# Fitting a helical minibinder to a bacterial DUF4258 protein

The site on this target, a bacterial DUF4258 domain-containing protein, posed a mixed chemical problem: aromatic and aliphatic side chains lay among glutamates, arginines and histidines. A binder had to cover the nonpolar surface while compensating polar groups for the water they lost.

Target sequence: MIKIRGLIWDDWNKEHIAKHGISVEEVEEVCHESYETVESYRKRILIEGKTRKGKALTIVLSPEDRDLQPYDNGIYYPITAFEREVEK

Starting binder, 91 residues: SMSRAEKLAILDRKFDRFERAYKARVREEGLSEEEARRVFFAGIDRLIEELRPIVGPKWKRLARELKRLEKYLGPEDFWQVFIIIVARFLN

Modelled complex:
Amino acid sequence: MIKIRGLIWDDWNKEHIAKHGISVEEVEEVCHESYETVESYRKRILIEGKTRKGKALTIVLSPEDRDLQPYDNGIYYPITAFEREVEK
Amino acid sequence: SMSRAEKLAILDRKFDRFERAYKARVREEGLSEEEARRVFFAGIDRLIEELRPIVGPKWKRLARELKRLEKYLGPEDFWQVFIIIVARFLN
Repeated sequence: MIKIRGLIWDDWNKEHIAKHGISVEEVEEVCHESYETVESYRKRILIEGKTRKGKALTIVLSPEDRDLQPYDNGIYYPITAFEREVEK
Repeated sequence: SMSRAEKLAILDRKFDRFERAYKARVREEGLSEEEARRVFFAGIDRLIEELRPIVGPKWKRLARELKRLEKYLGPEDFWQVFIIIVARFLN
């Protein structure tokens, strides 16, 4: 399980996840409280978890900025997030 | 018979080839955003079919999940999730 110390936010990724109905607060909640690392491949990390209200999220994190320079250890950029449609 | 490492190597080559071909086509043909989206997902559908012998018995479940995601995501978001999800289904 990776350790997330902080997330990088800018206008682009905030607006991007809002198009999926996801807020910064929801992503922060999952990443700091309740998540599982599903897979890591080609410098992308897929996270799954639920908010306290039970909203199931899939989040994709990047360990690098747009110039492919790595952030400090434990710092990630949320590329996207969306609610996983799961049905019983 | 094929190991996970061998499957990942094949995936890497297929994914690189797809990405390069897609970007080159968009650039060389001057595709609009809507045209590029259509071309991307048509190519994704063909790539999913190519993955059948590599993924094996779980391929139908993989394909169903990916087709579901096509409803939510644009090409860039889909690509990020797609490559990770395919790797997950190899074992």

All structures and outcomes here came from computation, not laboratory measurement. Each step was compared with the parent sequence, the best design up to that point, and only improvements were carried forward.

## Step 1: R88M

R88, in binder helix 4, lay against target V38 and formed a salt bridge with target E48. Predicted binding with R88M held about level. The variant could not be placed reliably on the target, so its contacts remained uncertain.

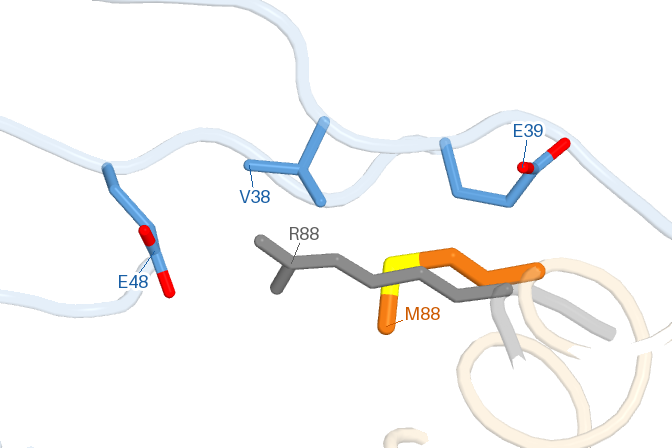
R88M, with the old side chain gray, the new one orange, and target V38, E39 and E48 blue. Here and below, any dashes link polar atoms that lie close in one sampled model; only those that persist from model to model count as bonds in the text.

## Step 2: R88H

Histidine next replaced the same arginine beside target V38 and E48. Versus the parent sequence, R88H was predicted to bind far better, and it was kept. H88 rested against target V38 and E39, hydrogen-bonding to E39 and the V38 backbone. A more compact side chain may have suited this strand, outweighing the lost salt bridge.

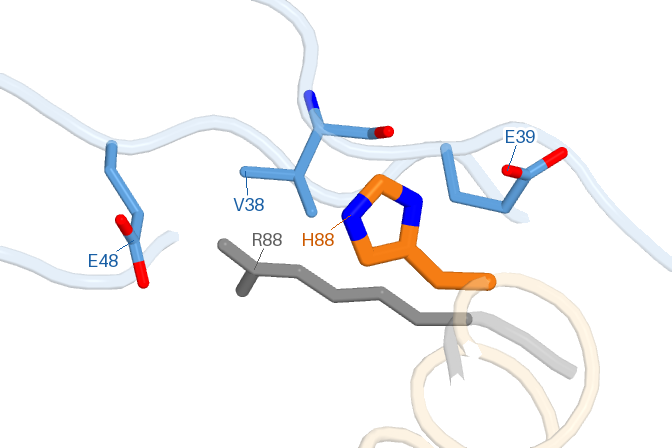
R88H beside target V38, E39 and E48.

## Step 3: D77E

D77, in binder helix 4, hydrogen-bonded to target H16, H20 and T80. D77E appeared to impair modelled binding severely. Glutamate lost the H16 bond, the binder shifted, and its H88 lost the hydrogen bonds to the target. With charge unchanged, the extra length was the likely cause.

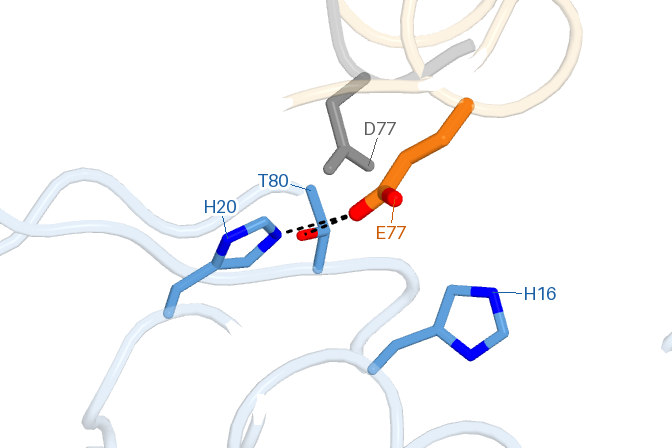
D77E among target H16, H20 and T80.

## Step 4: I84L

I84, in binder helix 4, touched target E39, R44 and L46. Introducing I84L raised predicted affinity, and the substitution was retained. Leucine kept those neighbours and added target S40, Y41 and V60. Branching farther from the backbone probably let it fit the strand surface more closely.

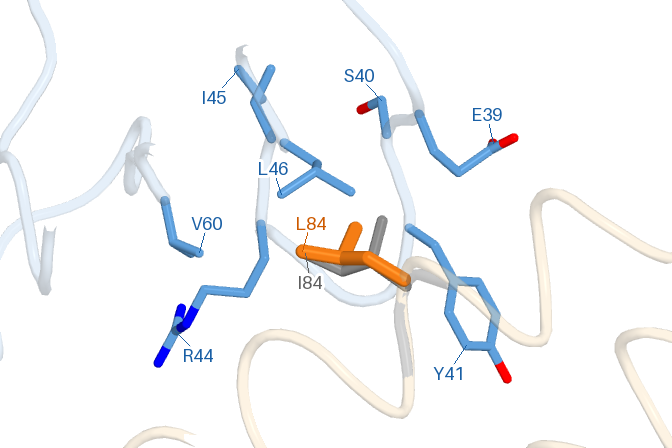
I84L against target E39, S40, Y41, R44, L46 and V60.

## Step 5: F15L

F15, in binder helix 1, leaned on target Y41 and R42. The predicted outcome of F15L was a gain of affinity, so it joined the parent sequence. Leucine touched the same residues, and binder L11 now reached Y41. The smaller side chain may have let the helix settle around that tyrosine.

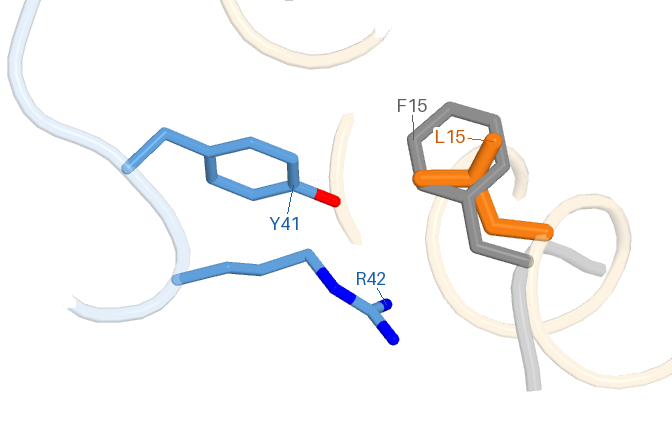
F15L next to target Y41 and R42.

## Step 6: Y72K/Q80N/I83Q

Y72, in binder helix 3, grazed target E85. In helix 4, Q80 hydrogen-bonded to target R44, and I83 contacted target Y41 and R42. Computed binding with Y72K/Q80N/I83Q improved, and all three were carried forward.

K72 lay along target F82 and hydrogen-bonded to the target's E83 backbone. N80 preserved the R44 bond, while Q83 stayed against Y41 and hydrogen-bonded to R42. Better polar pairing may have helped, but no single substitution could be credited.

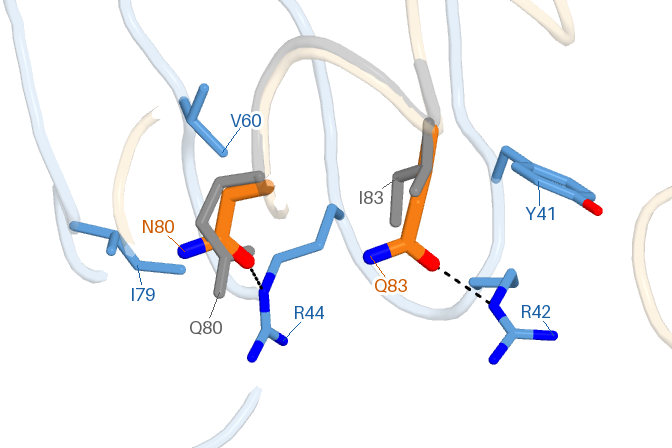
Q80N and I83Q near target Y41, R42 and R44.

## Step 7: D12H

D12, in binder helix 1, hydrogen-bonded to target Y41 and made a salt bridge with target R42. Versus the parent sequence, D12H was expected to bind about equally well. H12 hydrogen-bonded to R42 and, through its own backbone, to Y41, perhaps offsetting the lost charge pair.

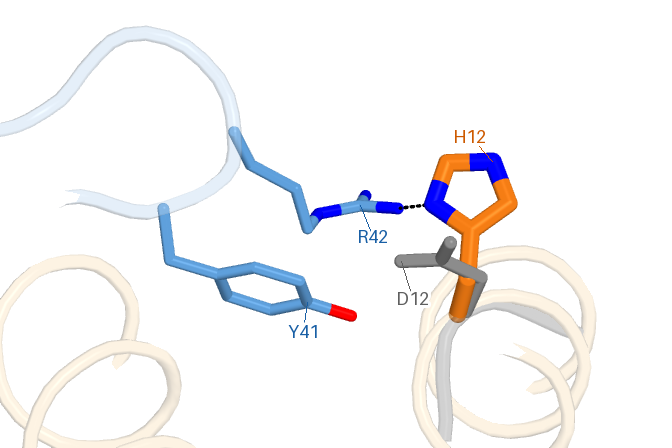
D12H beside target Y41 and R42.

## Step 8: D77K

Binder D77 still joined target H16, H20 and T80 through hydrogen bonds. D77K appeared to weaken predicted binding greatly. Lysine kept only the H20 bond, and binder E65 and N80 lost their links to target R84 and R44, respectively. A long, positive side chain probably could not replace a short hydrogen-bond acceptor.

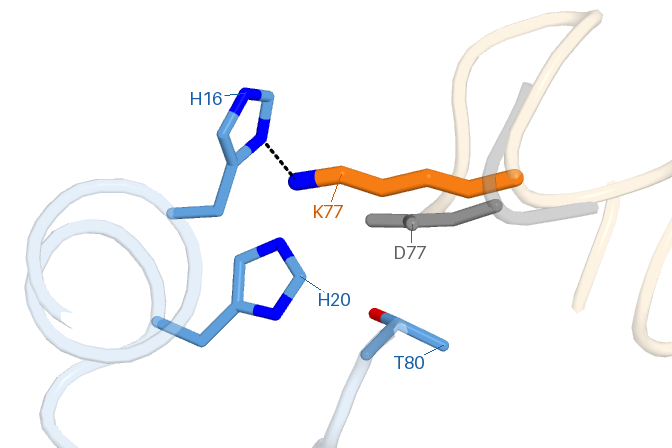
D77K among target H16, H20 and T80.

## Step 9: A87W

A87, in binder helix 4, sat against target E39 and Y41. Introducing A87W lowered computed affinity. Tryptophan touched both and hydrogen-bonded to E39, but binder R4 lost its salt bridge to E39, and binder L8 lost contact with Y41. The bulky ring may have crowded out its neighbours.

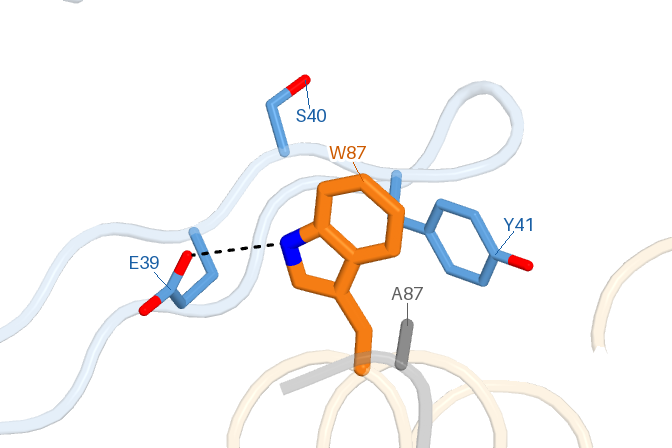
A87W against target E39, S40 and Y41.

## Step 10: L8E

L8, in binder helix 1, touched target Y41. For L8E, the prediction was essentially no change in affinity. Glutamate also lay against the tyrosine, suggesting that its methylene groups supplied enough contact.

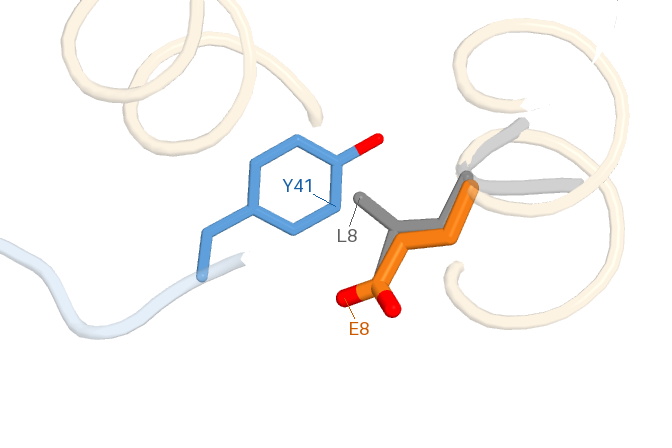
L8E next to target Y41.

## Step 11: H88A

Binder H88 contacted target V38 and E39 and hydrogen-bonded to the V38 backbone. Modelled binding with H88A held. Alanine touched E39 and hydrogen-bonded to it through the binder backbone. The earlier gain from R88H may therefore have owed more to removing a long side chain than to adding imidazole.

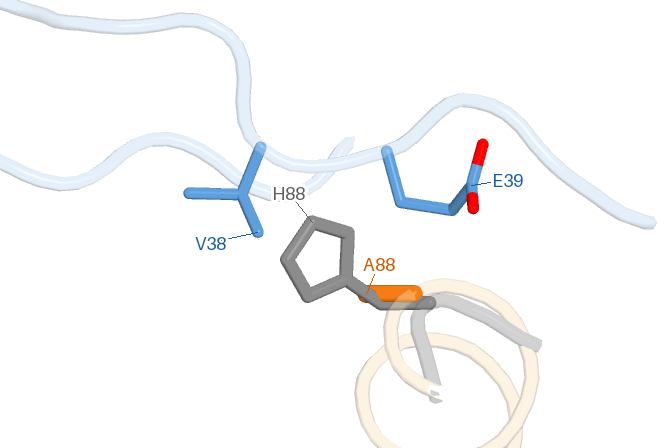
H88A beside target V38 and E39.

## Step 12: V81N

V81, in binder helix 4, nestled against target V60 and F82. Versus the parent sequence, V81N was predicted to bind worse. Asparagine retained F82 but lost V60, and the salt bridge from binder E65 to target R84 disappeared. Burying an amide on this nonpolar patch was probably costly.

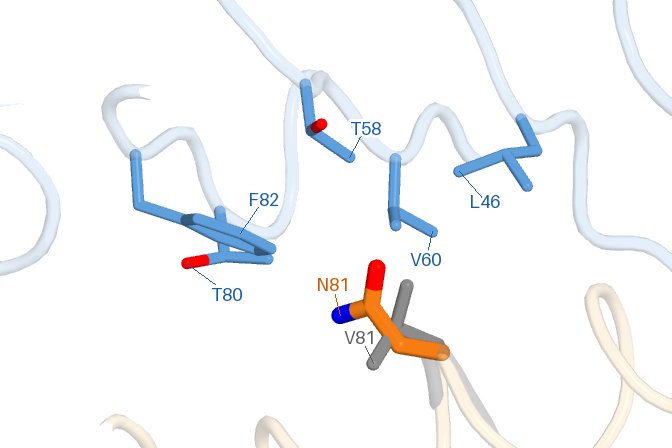
V81N near target L46, V60 and F82.

## Step 13: R68K

R68, in binder helix 3, only brushed target E87. R68K appeared to have little effect on computed binding. Lysine made no lasting target contact, consistent with a peripheral position.

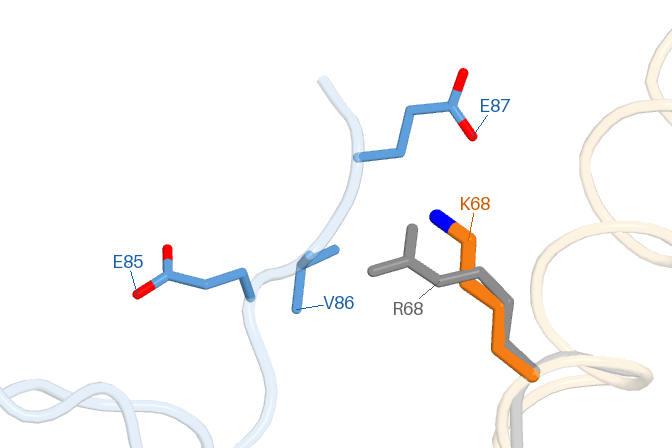
R68K near target E85, V86 and E87.

## Step 14: L11I/D77N/L84V

L11, in binder helix 1, touched target Y41. Binder D77 bonded to target H16, H20 and T80, while binder L84 covered the target strands, including I45 and V60. Introducing L11I/D77N/L84V sharply lowered predicted affinity.

I11 scarcely reached Y41, which binder L15 no longer touched, and V84 lost I45 and V60. N77 kept the hydrogen bonds but lacked the charge. Poorer packing, lost charge or both could have been responsible, since the substitutions were not tested separately.

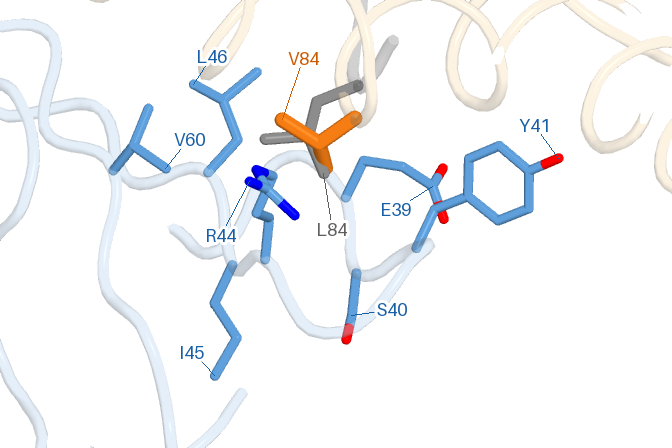
L84V against target E39, Y41, R44, I45, L46 and V60.

## Step 15: K72I

Binder K72 contacted target F82 and hydrogen-bonded to the target's E83 backbone. The computed outcome for K72I was roughly unchanged affinity. Isoleucine merely skimmed target H20, F82 and E83, suggesting that the lysine's contacts were dispensable.

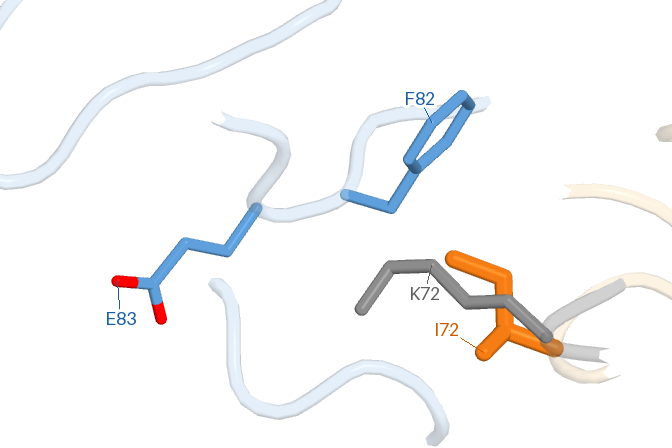
K72I beside target F82 and E83.

## Step 16: L84H

Binder L84 lay across the target strands, touching Y41, L46 and V60 among others. Predicted binding with L84H worsened greatly. Histidine hydrogen-bonded to the backbone of target Y41 and R44 but lost V60, and binder N80 lost its bond to R44. The new bonds probably did not repay the cost of burying a polar ring.

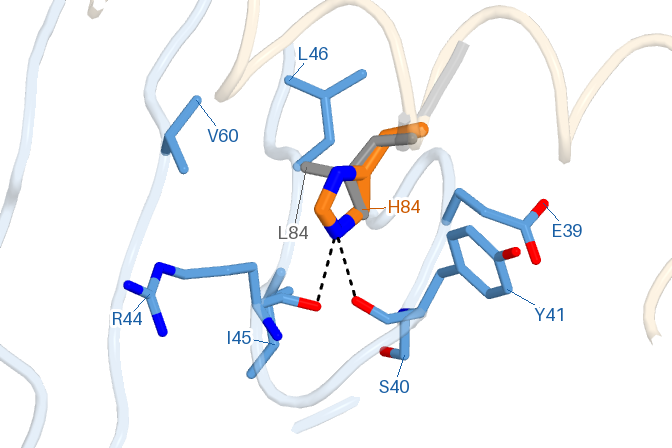
L84H against target Y41, R44, L46 and V60.

## Step 17: E49R

E49, in binder helix 2, had no persistent contact with the target. Versus the parent sequence, E49R was modelled as binding about equally well. Arginine found no partner either, which likely explained why reversing the charge mattered little.

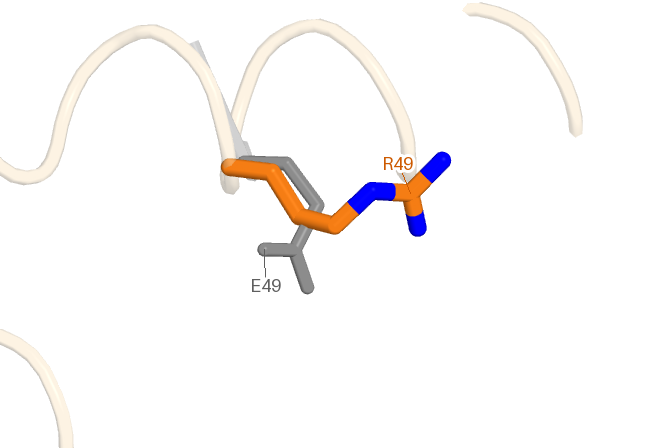
E49R, with no target residue near enough to be drawn.

## Step 18: R68L

Leucine replaced binder R68, which had only glancing contact with target E87. R68L appeared to leave predicted binding about the same. Like lysine before it, leucine did not engage the target consistently, so a charge here seemed unnecessary.

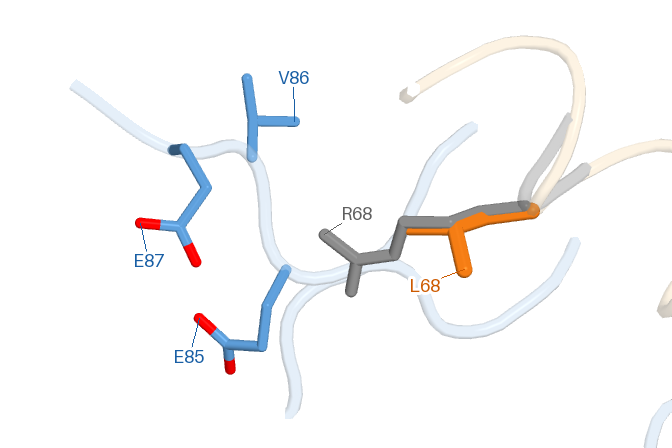
R68L near target E85, V86 and E87.

## The final parent sequence: F15L/Y72K/Q80N/I83Q/I84L/R88H

The best design emerged at step 6. It was predicted to bind far better than the start, and its interface was modelled with confidence.

Final sequence: SMSRAEKLAILDRKLDRFERAYKARVREEGLSEEEARRVFFAGIDRLIEELRPIVGPKWKRLARELKRLEKKLGPEDFWNVFQLIVAHFLN

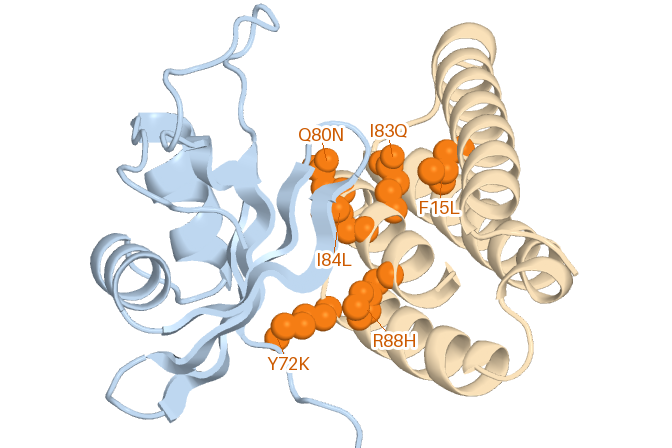
The final complex, with the target pale blue, the binder pale orange, and side chains that differ from the start as orange spheres.

## What this target wanted from a binder

The predictions favored an interface carried by binder helix 4. They preferred a short, acidic aspartate at 77 facing target H16, H20 and T80, nonpolar valine at 81 against target V60 and F82, and leucine at 84 across the strands. Alanine suited 87, and either histidine or alanine suited 88. Amides at 80 and 83 paired with target arginines, although their benefit was seen only in a combined change.

On binder helix 1, leucine was favored over phenylalanine at 15, against target Y41 and R42. Binder positions 8, 12, 49, 68 and 72 tolerated the single substitutions tried.

The predictions argued against longer or positive side chains at 77, polar ones at 81 and 84, a bulky ring at 87, and long, flexible ones at 88. At 84 and 87, new hydrogen bonds did not rescue substitutions that disturbed the surrounding contacts.